# Mutating a minibinder against a Rhizoctonia solani lectin domain

The target is a ricin B lectin domain-containing protein from Rhizoctonia solani.

Target sequence: MSLSAGVYRIKNVDSGTYLVLPSSAKDTVIVCAAAPATDKKSLWRLVPSGGKFKLKNLEFNQECTIQGTTYAVAAASGYEWNFLSAGSGAHYIDSGINGVVIQKQKAELGAVTGANHQKWVFETAK

Starting binder: SLMERLLRRGLRHFAAMLPKHRRKLRRAIRDGESPAAIRQARADVRYYARNLRAVRTALREVQQ

The predicted pose of the binder on its target:
């Protein structure tokens, strides 16, 4: 079960809040926040890349990548992510490396455990 | 199952990396690296230790 290219809001199953890039500064950590559907800071384009996807923020045209081992941050060129089904219409945002996925509300990288804070619903933006 | 496969990959990774990061921290302290470098090395050790515990806990729950 795969996601298609397009524009999405990305909702954390645990918090019910959305991935947001709050500023254009280099290495800005991506966070979860309440956001109206029109807020481009919470809109992400899934861009096909090498059989995976890059996540490009619509407000700032920066892409989600990994800083060191710990945080999902913004950069000019992003990481290529897998989206693995987590059931019930949710996905893990998988780094493809050693079972490490995006998790929690200060978006970070962590070992997949099946916790709800690691699961994301991709809601199509219209 | 996909979850068990992911958990076993995580277990191997975090178990292998934790001692490497503990050694890196000890070297950073011994060699008098900057306070910022030592803080980052400590954070890395905490990161790998936390995730290793989380994976072990989740594996026990899946294997019930």
């Amino acid at each position: 079960m795969s996601l298609s290219a397009g524009v999405y809001r990305i909702k954390n199953v645990d918090s019910g809040t959305y991935l947001v890039l709050p500023s254009s500064a280099k290495d800005t950590v991506i966070v979860c926040a309440a956001a109206p559907a029109t807020d481009k800071k919470s809109l992400w384009r899934l861009v096909p890349s090498g059989g995976k996807f890059k996540l490009k923020n619509l407000e700032f045209n920066q892409e989600c990548t990994i800083q060191g081992t710990t945080y999902a941050v913004a950069a000019a060129s992003g990481y290529e992510w897998n989206f693995l089904s987590a059931g019930s219409g949710a996905h893990y945002i998988d780094s493809g490396i050693n079972g490490v996925v995006i998790q929690k509300q200060k978006a970070e990288l962590g070992a997949v455990t099946g916790a709800n804070h690691q699961k994301w619903v991709f809601e199509t933006a219209k | 199952s996909l979850m068990e496969r992911l958990l076993r990959r995580g277990l191997r990774h975090f178990a292998a990396m934790l001692p490497k990061h503990r050694r890196k921290l000890r070297r950073a302290i011994r060699d008098g690296e900057s306070p910022a470098a030592i803080r980052q090395a400590r954070a890395d050790v905490r990161y790998y230790a936390r995730n290793l515990r989380a994976v072990r806990t989740a594996l026990r729950e899946v294997q019930q």

All structures and binding outcomes here are predicted by computation rather than measured.

## Contacts along the two helices

The parent, meaning the best binder so far, is at first the starting sequence. Its L6, in helix 1, rests against target L84 and V112, and its A58, in helix 2, against target T113. Would L to V at position 6 and A to L at position 58 hurt its grip?

Prediction: Yes, binding weakens greatly, and the mutant cannot be placed reliably. Valine may fall short of the hydrophobic patch, or leucine may crowd T113.

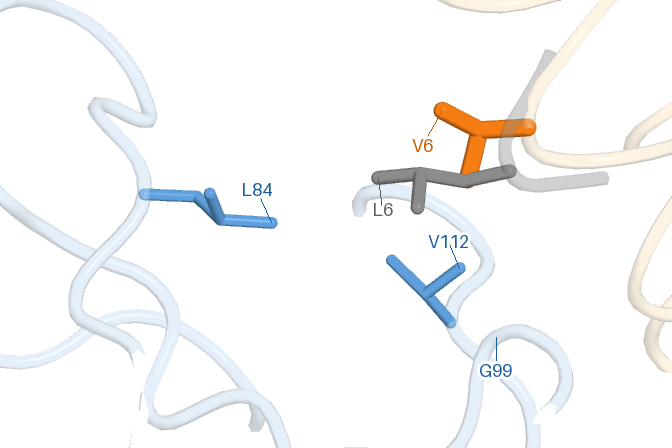
L to V at position 6, overlaid on the parent's pose near target L84 and V112, with the old side chain gray, the new orange and the target blue. In every panel, a dashed line is a polar contact in that particular model; the text counts only contacts that most of the models share.

Binder G10 grazes target N98, while N51 meets target G110 and A111, hydrogen bonding to the A111 backbone. True or false: with G to P at position 10 and N to D at position 51, the binder no longer matches its parent.

Prediction: True, it binds less well, with no dependable pose. Proline may distort helix 1, and aspartate lacks asparagine's hydrogen bond donor.

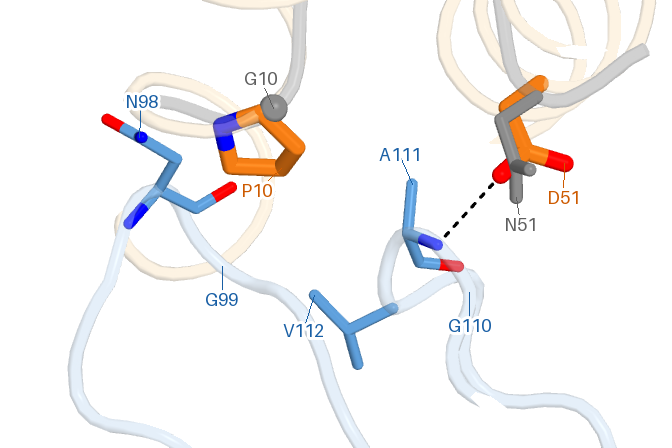
G to P at position 10 and N to D at position 51, near target N98, G110 and A111.

Binder R22 has no lasting contact, and Y48 only brushes target T69. Will R to M at position 22 and Y to R at position 48 strengthen binding?

Prediction: No, it stays about as strong, and the parent is kept. Neither new residue holds a contact, so probably little is lost.

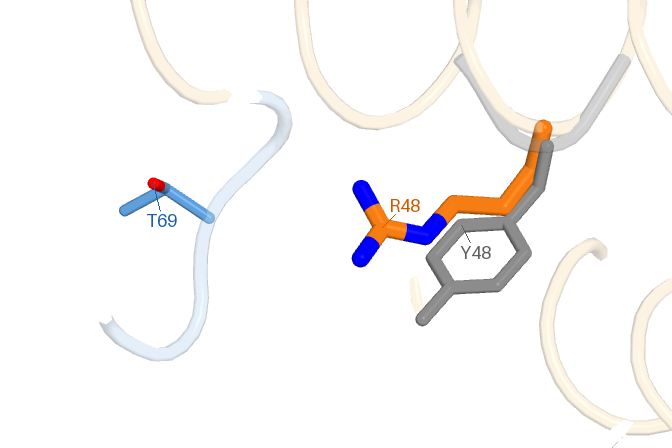
Y to R at position 48, near target T69.

Binder D44 skims target T69, and N51 bonds to the target A111 backbone. Would D to A at position 44 and N to S at position 51 loosen the grip?

Prediction: Yes, binding weakens and the pose becomes uncertain. Serine may be too short for that bond, though D44 could also matter.

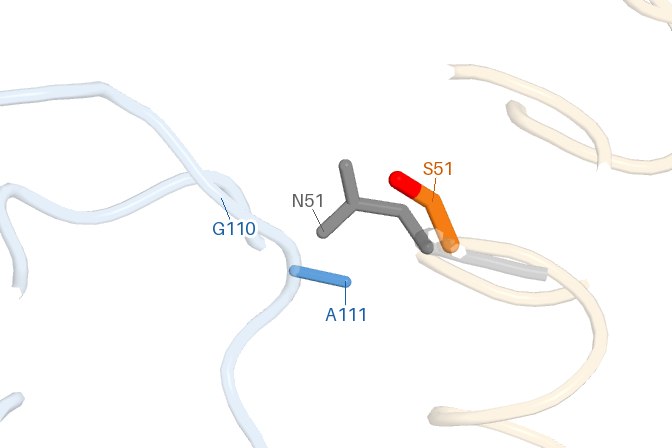
N to S at position 51, near target G110 and A111.

Binder M3 lies against target Y92, V112, T113 and G114, and Y48 brushes target T69. True or false: M to L at position 3 with Y to F at position 48 leaves binding weaker.

Prediction: False; it binds better and becomes the parent. L3 keeps only G114, F48 still brushes T69, and binder G10 gains a backbone hydrogen bond with target N98. Helix 1 may be settling more favorably, but neither mutation can be credited alone.

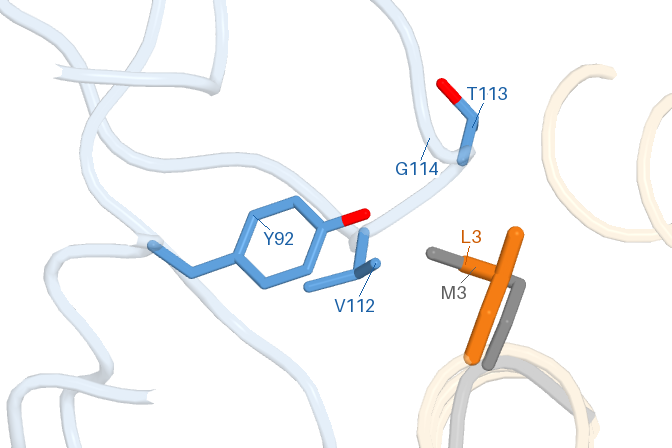
M to L at position 3, beside target Y92 and V112 to G114.

Binder L2 lightly touches target L84 and S85, as A54 does target T113. Will L to I at position 2 and A to V at position 54 tighten binding?

Prediction: No, it binds less strongly. I2 stays peripheral, V54 presses against T113, and binder Y47 gains packing with target L109. These contacts do not explain the loss, though both new residues are beta-branched and less suited to helices.

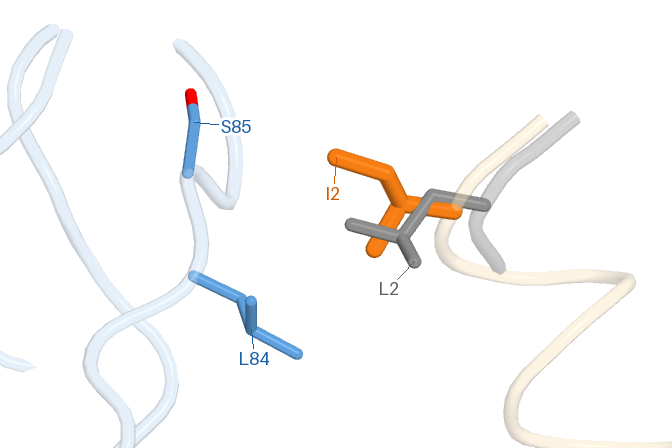
L to I at position 2, near target L84 and S85.

## The target surface around N98 and V112

Binder L6 now nestles against target L84, Y92 and V112, and G10 bonds to the target N98 backbone. Would L to M at position 6 and G to W at position 10 hurt?

Prediction: Yes, binding weakens sharply, with no trustworthy pose. Tryptophan probably cannot fit where the backbones approach so closely, although methionine may contribute.

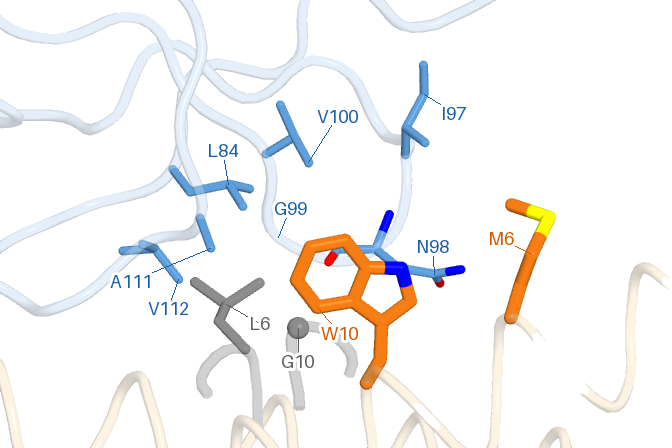
L to M at position 6 and G to W at position 10, near target L84, N98 and V112.

Binder L7 grazes target V112 and T113, and H13 touches and hydrogen bonds to target N98. True or false: L to V at position 7 with H to Y at position 13 weakens binding.

Prediction: False; this mutant binds better and is the new parent. V7 remains marginal, while Y13 loses the bond but covers both N98 and target V100. Binder Y47 adds target T70 and L109, and V55 adds target A111, though L6 leaves target Y92. Broader packing may account for the gain.

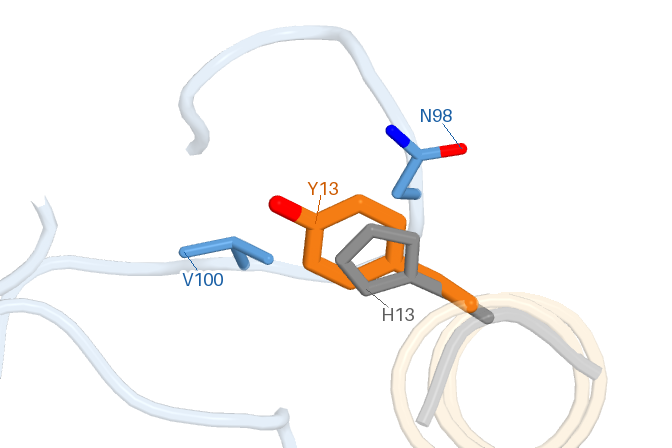
H to Y at position 13, beside target N98 and V100.

Binder L6 contacts target L84 and V112. Binder Y47 lies against target T69, T70 and L109, bonding to the T69 and L109 backbones. Will L to V at position 6 and Y to V at position 47 strengthen binding?

Prediction: No, it is far weaker. V6 retains only V112, and V47 merely skims T70. Both valines seem too short, and neither can offer a side-chain hydrogen bond.

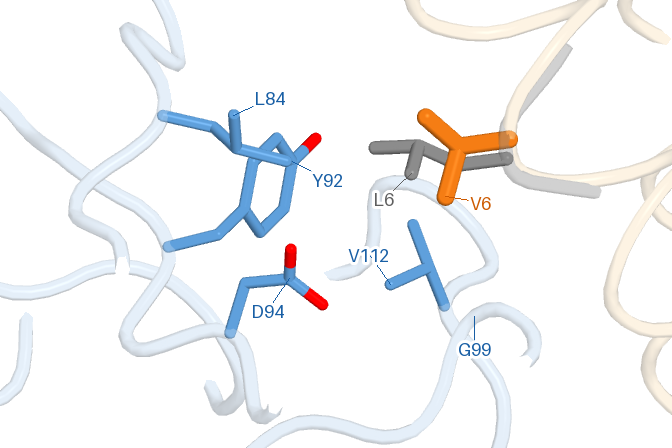
L to V at position 6, near target L84, Y92 and V112.

Binder L2 brushes target L84 and S85, and R9 leans on target N98. Would L to N at position 2 and R to M at position 9 hurt the grip?

Prediction: No, binding should hold steady, and the parent stays. N2 bonds to the S85 backbone, M9 meets target I97 and N98, and binder L6 regains target Y92. Binder Y47's lost packing with target T70 and L109 may offset these gains.

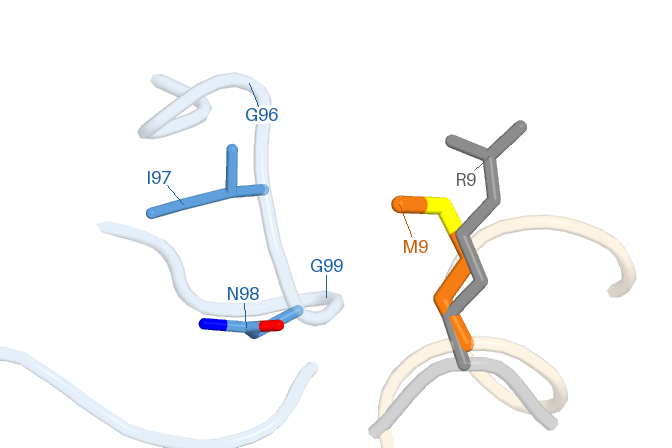
R to M at position 9, beside target I97 and N98.

Binder V7 grazes target V112 and T113, and Y13 covers target N98 and V100. True or false: V to F at position 7 with Y to E at position 13 weakens binding.

Prediction: True, it binds far less well, with no reliable placement. Phenylalanine may crowd the interface, and glutamate is a poor partner for hydrophobic V100.

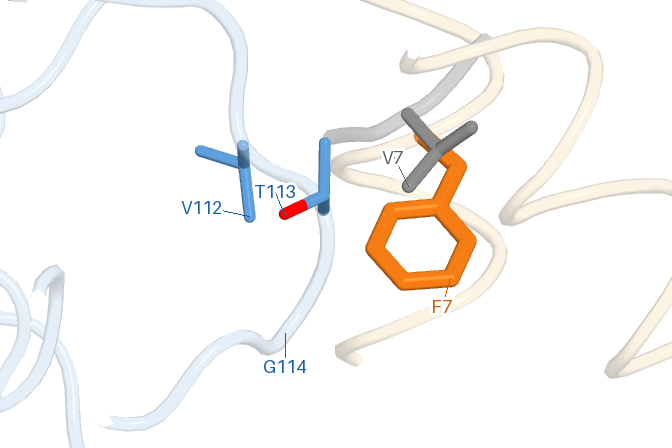
V to F at position 7, near target V112 and T113.

Next to binder Y13, F14 rests against target V100 and A111. Will Y to F at position 13 and F to R at position 14 improve binding?

Prediction: No, it is much weaker and the pose is unresolved. Arginine may bury a charge against nonpolar residues, but the missing tyrosine hydroxyl could also matter.

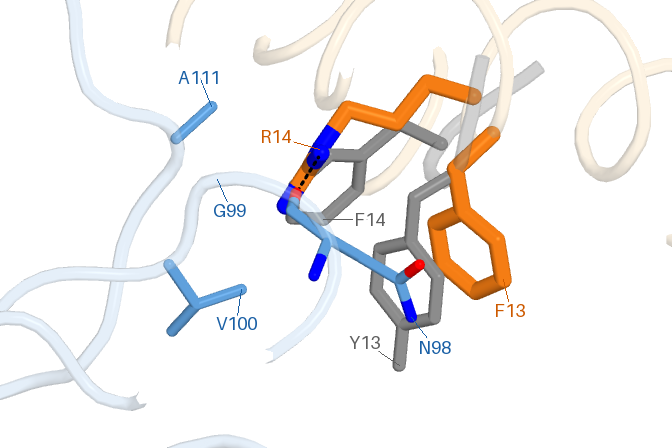
Y to F at position 13 and F to R at position 14, near target N98, V100 and A111.

Binder V7 still skims target V112 and T113, and Y13 covers target N98 and V100. Would V to W at position 7 and Y to F at position 13 hurt?

Prediction: Yes, severely, again without a dependable pose. Tryptophan may be too bulky, yet both mutants carrying F13 fare badly, so it remains a suspect.

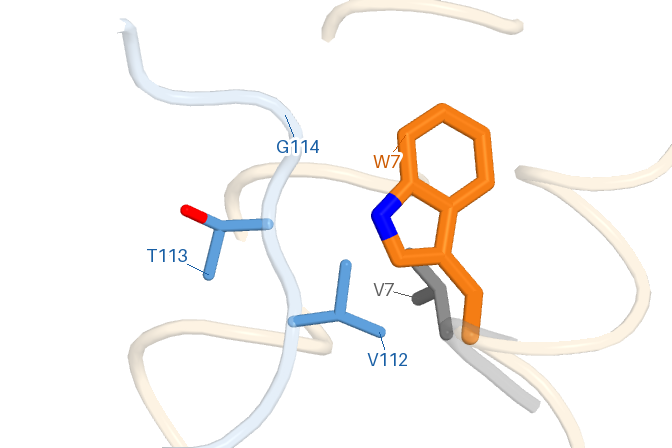
V to W at position 7, near target V112 and T113.

Binder L3 touches only target G114, and Y13 lies over target N98 and V100. True or false: L to Y at position 3 with Y to K at position 13 weakens binding.

Prediction: True, it binds far less well. Y3 adds target V112 and T113, bonding to the T113 backbone, and K13 keeps both neighbors. However, binder N51 loses packing with target A111, and binder R50 approaches target K104, where like charges may repel.

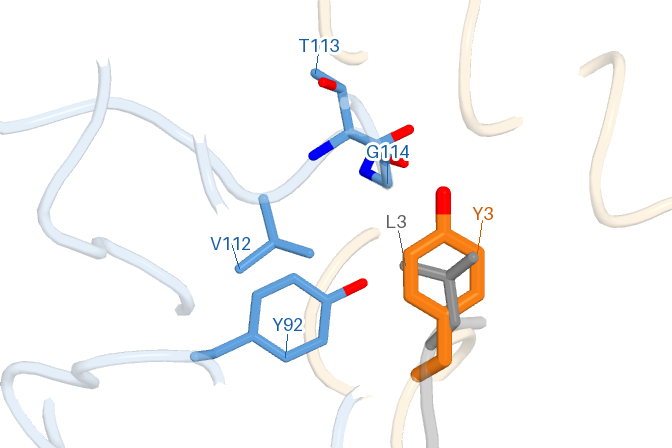
L to Y at position 3, beside target V112, T113 and G114.

## Helix 2, the outer positions and helix 1

Binder Y47 bonds to the target T69 and L109 backbones, and N51 to that of target A111. Will Y to K at position 47 and N to S at position 51 strengthen binding?

Prediction: No, it binds less strongly. K47 keeps only the T69 bond, S51 hardly reaches A111, and binder V55 loses A111. Helix 2 probably loosens, outweighing binder L6's return to target Y92.

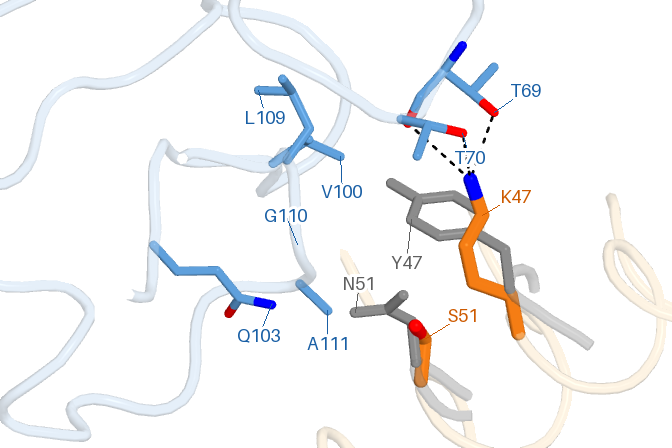
Y to K at position 47 and N to S at position 51, near target T69, L109 and A111.

Binder K20, in helix 1, and E61, in helix 2, make no lasting target contacts. Would K to E at position 20 and E to K at position 61 hurt?

Prediction: No, binding improves greatly, making this the parent. Neither new residue holds a contact, but binder R9 gains a salt bridge with target D94 and a bond to the target G96 backbone. Binder L6 regains target Y92, while Y13 and F14 leave target V100 and lie against target I97 and N98, respectively. The relocated charges may shift helix 1 indirectly; the contacts do not show how.

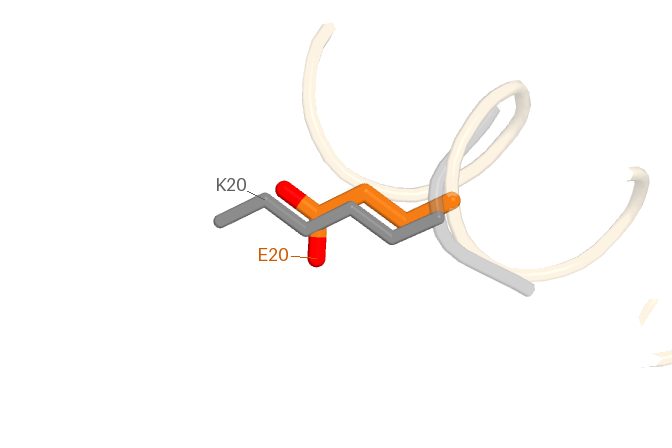
K to E at position 20, with no target residue close enough to draw.

Binder V7 brushes target V112 and T113, and Y47 retains its two backbone bonds. True or false: V to M at position 7 with Y to E at position 47 weakens binding.

Prediction: True, it binds far less well. M7 meets V112 and T113 more fully, but E47 only grazes target T69 and T70, and binder R9 loses its salt bridge. Glutamate probably cannot replace tyrosine's ring and hydrogen bond donor.

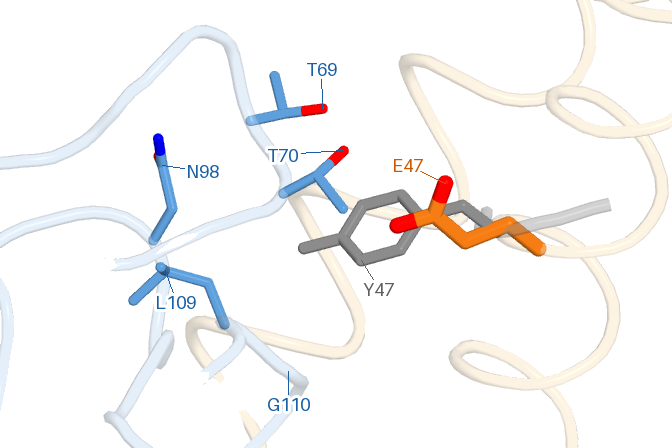
Y to E at position 47, near target T69, T70 and L109.

Binder L3 touches target G114, and R9 pairs with target D94 while bonding to the target G96 and I97 backbones. Will L to A at position 3 and R to A at position 9 strengthen binding?

Prediction: No, it is far weaker. A3 loses steady contact, and A9 rests only against target N98. The missing polar network probably matters; methionine was tolerated at position 9 in a parent without that salt bridge.

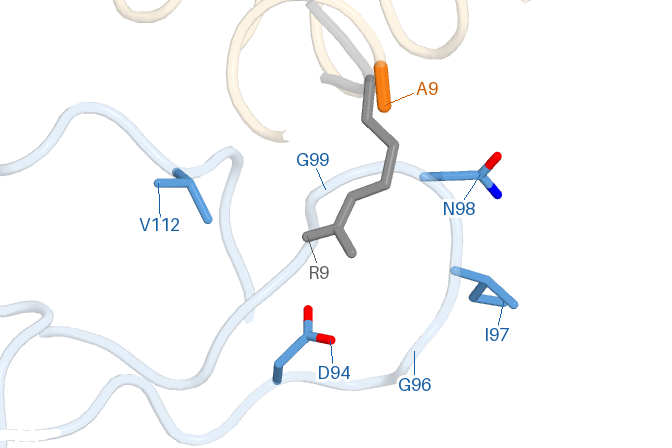
R to A at position 9, near target D94, G96 and I97.

Binder L3 meets target G114, and F48 now rests against target T69. Would L to F at position 3 and F to V at position 48 hurt?

Prediction: Yes, binding weakens greatly. F3 adds target V112 and T113, but V48 loses T69, and binder R9 lets go of target D94 and G96. The ring at position 3 may displace helix 1, though the two mutations are not separated.

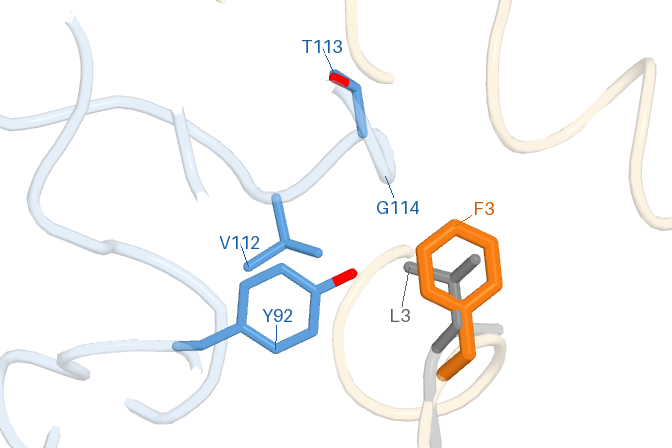
L to F at position 3, beside target V112, T113 and G114.

## What this target wants from a binder

The best design carries M to L at position 3, L to V at 7, H to Y at 13, K to E at 20, Y to F at 48 and E to K at 61. It has a confidently modelled interface and is predicted to bind far better than the start.

Final binder: SLLERLVRRGLRYFAAMLPEHRRKLRRAIRDGESPAAIRQARADVRYFARNLRAVRTALRKVQQ

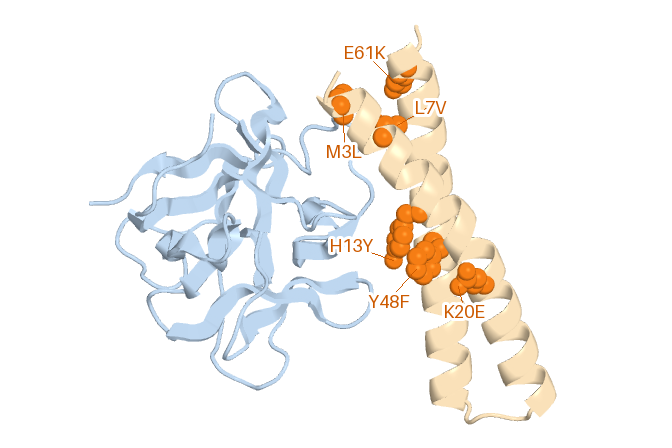
The final complex, with the target pale blue, the binder pale orange and the mutated side chains as orange spheres.

On binder helix 1, the predictions favor leucine at 3 against target G114, leucine at 6 against target L84, Y92 and V112, and arginine at 9 reaching target D94. They also favor glycine at 10, tyrosine at 13 and phenylalanine at 14 along the target's I97 and N98 loop.

On helix 2, they favor tyrosine at 47 and asparagine at 51, bonding to the target backbone at T69, L109 and A111. Binder F48, V55 and A58 add nonpolar contact with target T69, A111 and T113, respectively. Away from the interface, E20 and K61 are favored together.

The predictions argue against aromatic rings at binder positions 3 and 7, valine at 6, proline or bulk at 10, charge at 13 or 14, and replacing Y47 or N51. Because every mutant carries two mutations, each single-position preference remains an inference.